# Nanobody Mutations Against a Thioalkalivibrio PqqD Family Protein

The target is an HPr-rel-A system PqqD family protein from Thioalkalivibrio: MSVSEESLALIPLPAAHVRAWGESVVVYDQRCGETHVLQPPLIDIFQALQEGPMTPATLFEYLEQRYDATEGDLVDAMQAGLSQLRQHDLIRVSPESRDA

The starting binder is a nanobody (VHH): EVQLVESGGGVVQPGGSLRLSCAASGFTISDYWMYWYRQAAGIERELIAYIKYNGVTYYVDSVKGRFTISRDNSENTMYLQMNSLRAEDTGLYYCARSDDGFGVRRRGTPPTLHWGQGTLVTVSS

The target site includes a nonpolar patch at Pro40, Pro41 and Leu42, flanked by Gln39 and Asp44. A largely polar segment runs from Glu64 to Ala69, and a helix presents the small residues Ala77, Ala80 and Gly81 between Asp73 and Asp76 at one end and Gln84 at the other.

All structures and binding outcomes here are computed rather than measured. Numbering is sequential along each chain and follows no antibody scheme. Each candidate is made from the best design so far, called the reference, and compared with it. The first reference is the starting nanobody, which has no reliably modelled position on the target.

## 1. Val104→Asp

This mutation puts a carboxylate in place of a small hydrophobic side chain in CDR3, the binder's third antigen-binding loop. What the valine touches is unknown. Predicted binding is reduced, and the reference stays. The candidate's placement is also uncertain, so the cost of removing water from around a new charge is only one possible explanation.

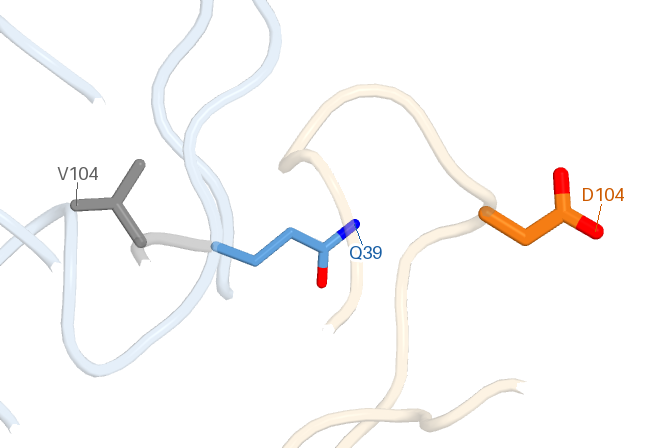
Val104→Asp near target Gln39, with the old binder laid onto the new pose; the old side chain is gray, the new one orange and target residues blue. Here and below, any dashes link polar atoms that lie close in one sampled model; the text goes by what most predictions agree on, which may be fewer bonds.

## 2. Arg106→Phe

Binder Arg106, a CDR3 residue with no assignable partners, trades its positive charge for an aromatic ring. The candidate underperforms in silico and is set aside. No dependable interface emerges, although losing a cation could plausibly hurt against an acidic target.

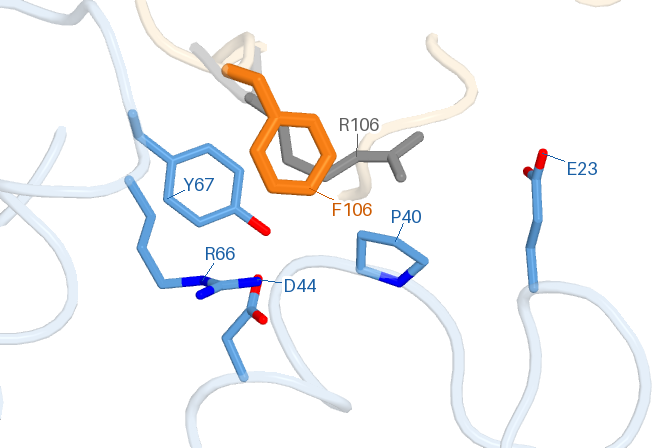
Arg106→Phe with target Glu23, Pro40, Asp44, Arg66 and Tyr67.

## 3. Asp100→Ile and Arg107→Gln

Two charged CDR3 residues, both with undetermined contacts, become neutral: one hydrophobic, the other polar. Together the mutations are expected to reduce affinity, and neither is kept. The complex remains unresolved, and this comparison cannot divide the loss between them.

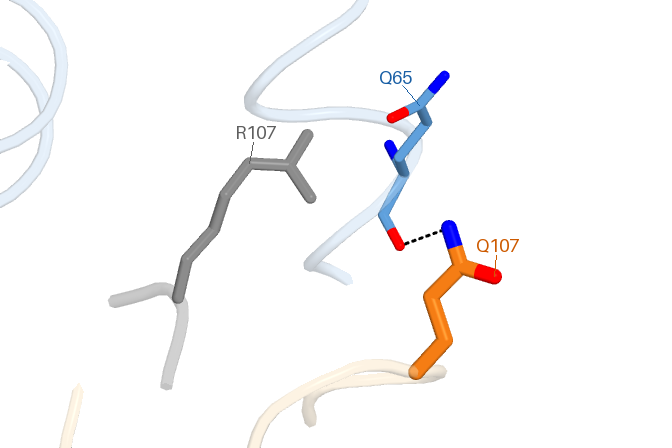
Arg107→Gln near target Gln65, with the old binder laid onto the new pose.

## 4. Phe102→Gln

A polar amide replaces the ring of binder Phe102 in CDR3, whose surroundings on the target are unclear. Predicted binding is reduced, so phenylalanine stays. There are no trustworthy new contacts to inspect, but the loss of hydrophobic surface is a possible cause.

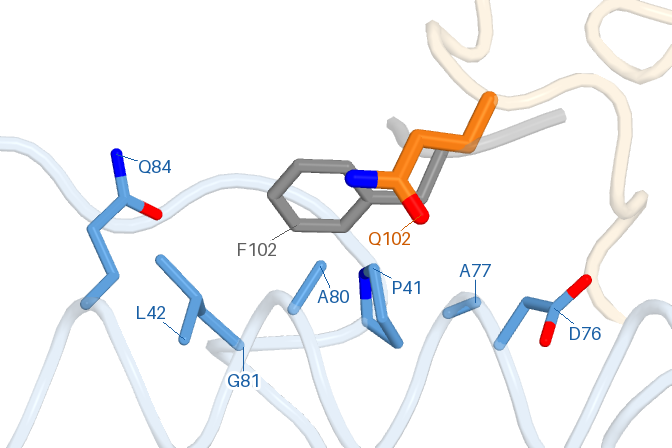
Phe102→Gln with target Pro41, Leu42, Asp76, Ala77, Ala80, Gly81 and Gln84.

## 5. Phe102→Leu and Arg106→Leu

Leucine replaces both an aromatic and a cationic residue in CDR3, neither with established partners. This pair underperforms the reference in silico and is dropped. The binding geometry is still uncertain. The missing ring, the missing charge or both could be responsible.

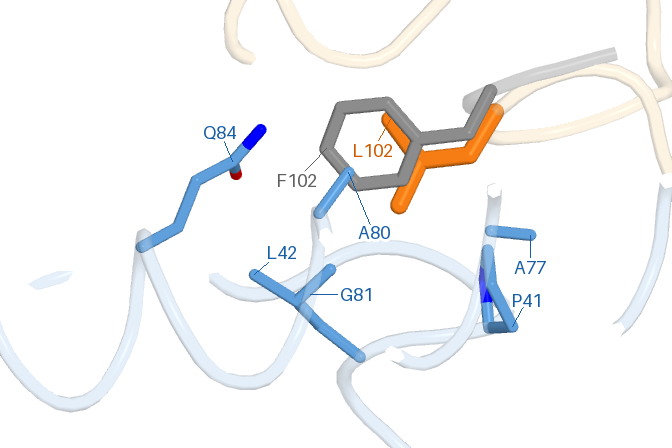
Phe102→Leu with target Pro41, Leu42, Ala77, Ala80, Gly81 and Gln84.

## 6. Arg107→His

Binder Arg107 in CDR3, whose contacts are unknown, becomes a shorter and mostly neutral histidine. The mutation is expected to reduce affinity and is not carried forward. The model offers no firm structural explanation, though arginine's reach or charge may matter.

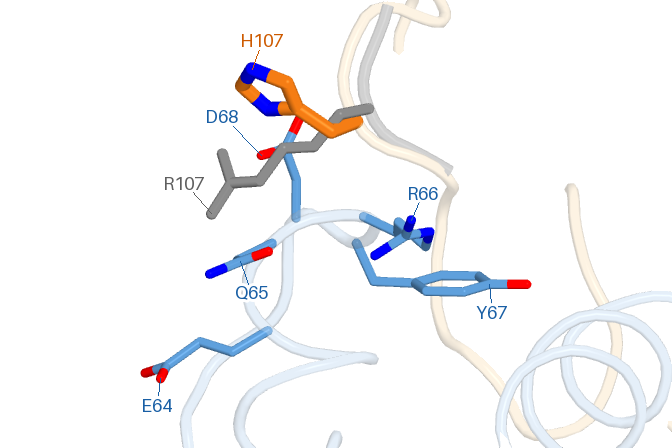
Arg107→His beside target Glu64, Gln65, Arg66, Tyr67 and Asp68.

## 7. Arg105→Gly

This mutation removes the whole side chain of binder Arg105, another CDR3 residue without defined partners. Predicted binding is reduced, and the reference is retained. The candidate cannot be placed reliably either. Glycine both deletes a charge and loosens the backbone, and either effect could be costly.

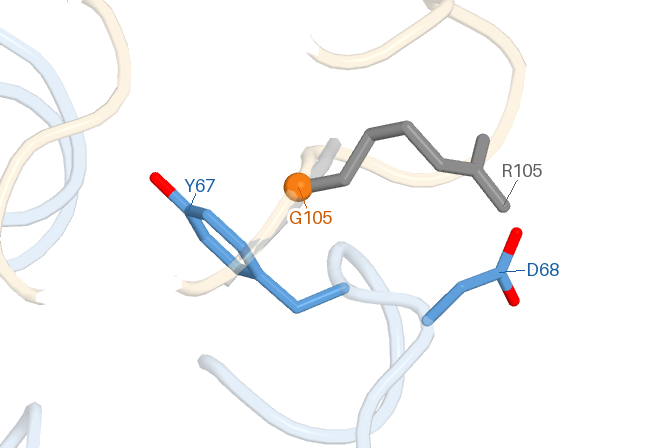
Arg105→Gly beside target Tyr67 and Asp68.

## 8. Arg107→Val

Here a short, branched, nonpolar side chain replaces Arg107 in CDR3, where the reference's contacts remain undefined. In silico the candidate underperforms, so arginine stays. Its placement is too doubtful to explain the result, but glutamine, histidine and valine all give up length and positive charge, which suggests a shared cause.

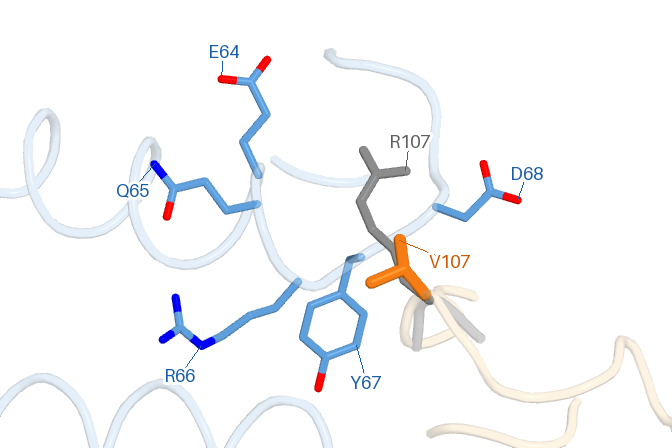
Arg107→Val beside the target segment from Glu64 to Asp68.

## 9. Thr109→Ser

Binder Thr109 in CDR3, with no known target partner, loses a methyl group and keeps its hydroxyl. The change is expected to reduce affinity and is discarded. No reliable contacts account for this; threonine's branching may help shape the loop.

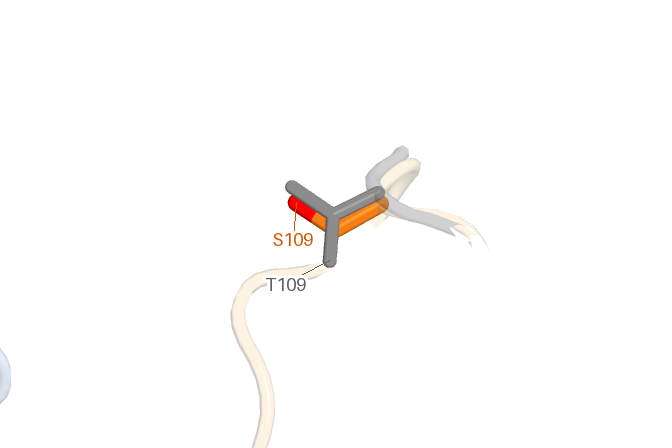
Thr109→Ser, with no target residue close enough to be drawn.

## 10. Phe102→Ile

Binder Phe102, its contacts still unassigned, becomes a branched aliphatic residue. Predicted binding is reduced, leaving the reference in place. The new complex is uncertain too. Since isoleucine is also hydrophobic, the results at this CDR3 position suggest that the ring's size or flat shape matters.

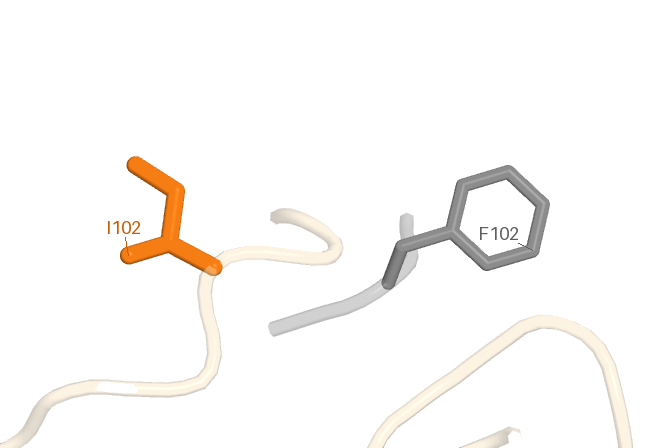
Phe102→Ile, with the old binder laid onto the new pose and no target residue near enough to be drawn.

## 11. Arg106→Trp

A bulky indole replaces the charged side chain of Arg106 in CDR3, whose partners are unsettled. The candidate underperforms in silico and is not kept. It yields no dependable contacts. Phenylalanine, leucine (in a pair) and tryptophan all accompany losses here, consistent with a preference for positive charge over hydrophobic bulk.

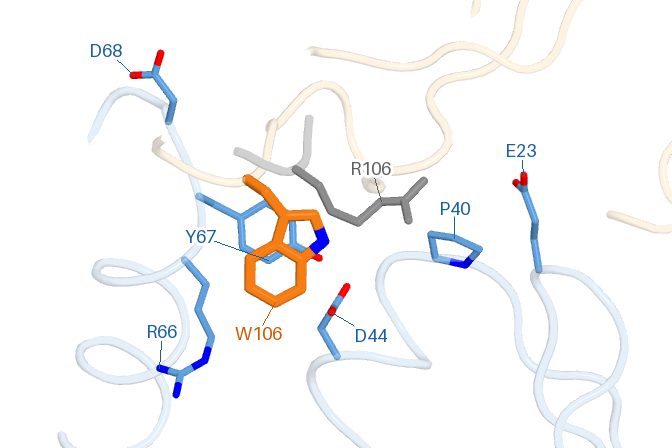
Arg106→Trp with target Glu23, Pro40, Asp44, Arg66, Tyr67 and Asp68.

## 12. Tyr53→Phe

In CDR2, binder Tyr53 loses its hydroxyl and keeps its ring. The tyrosine's contacts cannot be assigned. Predicted binding is improved, and this candidate becomes the reference.

The nanobody now takes up a well-defined position, with Phe53 lying against target Asp76, Ala77 and Ala80. Alanine side chains offer nonpolar surface and no hydrogen-bond partner. A plain ring probably suits this helix face because it can sit there without stripping water from a hydroxyl.

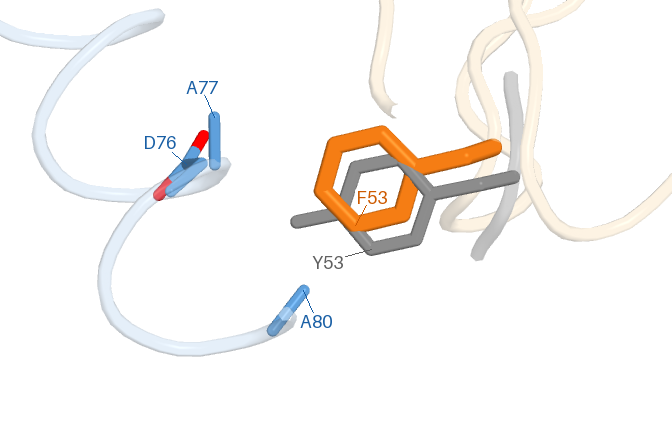
Tyr53→Phe with target Asp76, Ala77 and Ala80.

## 13. Asn54→Tyr and Gly101→Tyr

Tyrosine enters two binder loops at once. In the reference, Asn54 of CDR2 only grazes target Asp76, while Gly101 of CDR3 shares a main-chain hydrogen bond with target Pro40. The candidate outperforms the reference in silico by a wide margin, and both mutations are carried forward.

Binder Tyr54 rests against target Asp76. Binder Tyr101 covers target Gln39, Pro41 and Leu42 and hydrogen-bonds to Gln84. Elsewhere, binder Asp31 loses its hydrogen bond to target Gln84, and binder Arg107 its packing against target Arg66. The added contact surface probably outweighs these losses, but neither mutation can be credited alone.

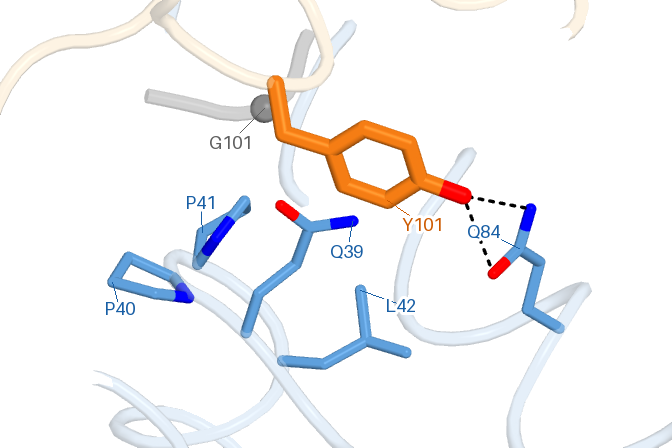
Gly101→Tyr with target Gln39, Pro40, Pro41, Leu42 and Gln84.

## 14. Tyr101→Leu

Binder Tyr101, which contacts target Gln39, Pro41 and Leu42 and hydrogen-bonds to Gln84, becomes a smaller aliphatic residue. The mutation is expected to enhance affinity, making this candidate the new reference.

Leu101 sits against target Gln39, Pro40 and Pro41, giving up the Leu42 contact and the hydrogen bond. Binder Phe102 also leaves target Leu42, while binder Tyr54 gains a hydrogen bond to target Asp73. Leucine may fit the prolines better than tyrosine while still supplying nonpolar surface that glycine lacks. Some of the benefit could also come from the adjustment in CDR2.

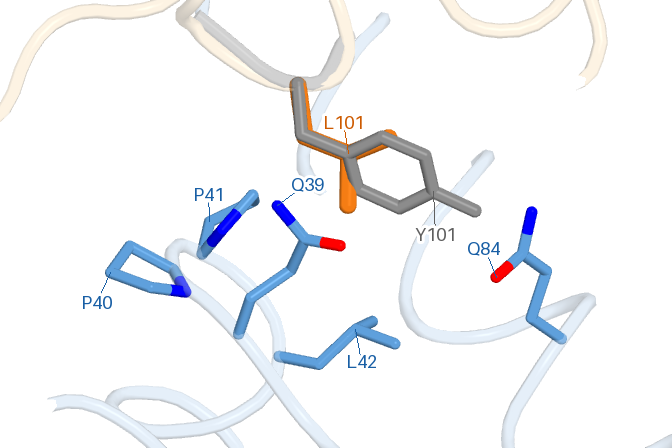
Tyr101→Leu with target Gln39, Pro40, Pro41, Leu42 and Gln84.

## 15. Arg105→Lys

This CDR3 mutation keeps the positive charge but exchanges a guanidinium for an amine. Binder Arg105 engages target Asp68 through a salt bridge, packing and a main-chain hydrogen bond. With lysine, predicted binding is reduced, so candidate 14 remains the reference.

Of those interactions, only the main-chain bond survives. Target Pro40 also loses its contact with binder Leu101 and gains one with binder Arg106. Charge alone appears insufficient: arginine's longer reach and flat, forked tip probably meet the carboxylate in a way that neither lysine nor glycine can.

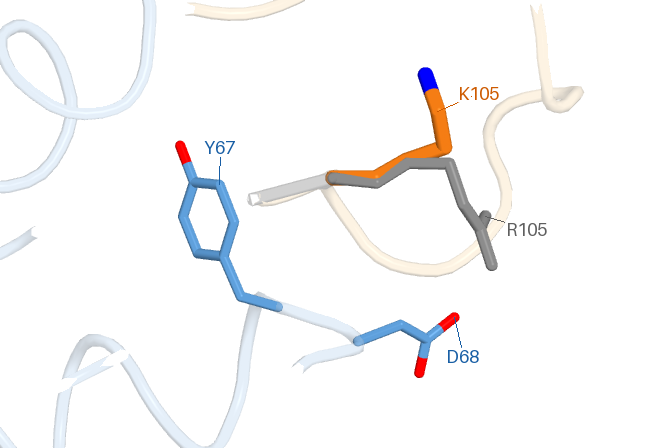
Arg105→Lys beside target Tyr67 and Asp68.

## 16. Trp33→Arg

In CDR1, binder Trp33 lies against target Asp73, and the mutation replaces its rigid indole with a flexible cation. The candidate underperforms severely in silico, and tryptophan is retained.

Arg33 does form a salt bridge with target Asp73. However, binder Tyr54 loses its hydrogen bond to that same aspartate, and binder Arg105 no longer packs against target Asp68. The arginine may compete with Tyr54 while removing a broad surface that steadies the interface. A new charge pair need not repay the contacts it displaces.

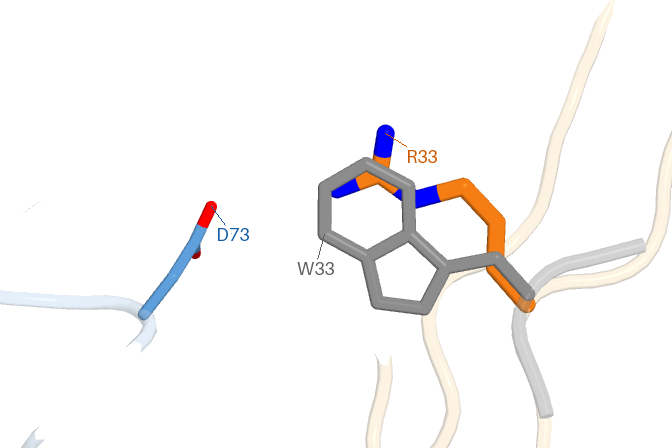
Trp33→Arg beside target Asp73.

## 17. Tyr32→Gln

Binder Tyr32 in CDR1 makes only glancing contact with target Gln39, and here it becomes a flexible amide. The mutation is expected to reduce affinity and is not adopted.

Gln32 has no persistent contact with the target. So marginal a lost contact hardly explains the result, and the ring may instead help support the binder's own loops.

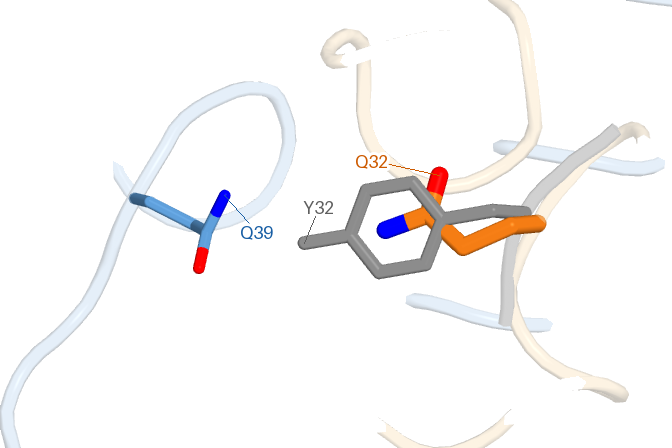
Tyr32→Gln near target Gln39.

## The final design and what the target favors

Candidate 14 is the best overall, with greatly improved predicted binding relative to the start and a confidently modelled interface. It carries Tyr53→Phe, Asn54→Tyr and Gly101→Leu.

Its sequence is: EVQLVESGGGVVQPGGSLRLSCAASGFTISDYWMYWYRQAAGIERELIAYIKFYGVTYYVDSVKGRFTISRDNSENTMYLQMNSLRAEDTGLYYCARSDDLFGVRRRGTPPTLHWGQGTLVTVSS

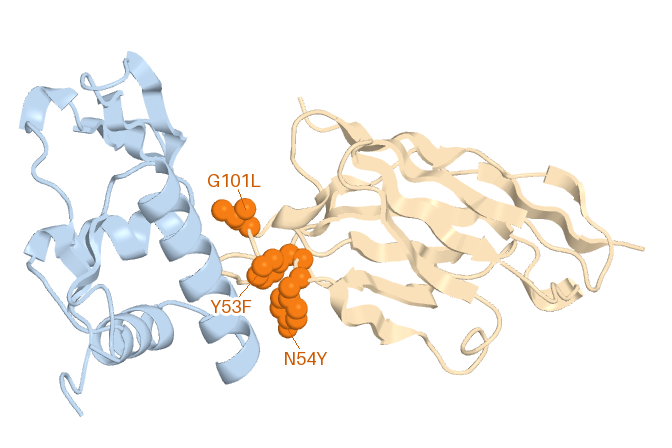
The whole final complex, with the target pale blue, the binder pale orange and the side chains that differ from the start as orange spheres.

The predictions favor nonpolar side chains over the target's prolines and small helix residues. Binder Phe53 covers target Asp76, Ala77 and Ala80, and binder Leu101, preferred to tyrosine, meets target Gln39 through Pro41. Binder Phe102 spans target Pro41, Ala77, Ala80, Gly81 and Gln84, while binder Val104 nestles among target Pro41, Tyr67, Ala69, Leu74 and Ala77.

At the acidic end of the helix, the favored design combines aromatic packing with polar bonds. Binder Trp33 lies against target Asp73, binder Lys52 (never varied) forms a salt bridge with it, and binder Tyr54 hydrogen-bonds to both Asp73 and Asp76.

Along the other acidic patches, the predictions favor arginine at binder positions 105 to 107. Arg105 and Arg107 form salt bridges with target Asp68, and Arg106 pairs with target Asp44 while resting on Tyr67. Arg107 also hydrogen-bonds to the target backbone from Glu64 to Tyr67.

The changes to avoid, on these predictions, are replacing those arginines (even with lysine at 105), putting an acid at binder position 104, restoring the hydroxyl at 53 and removing the rings at 102 or, especially, 33. Binder Tyr32 and Thr109 are also favored over the replacements tried, although they make little or no direct contact with the target.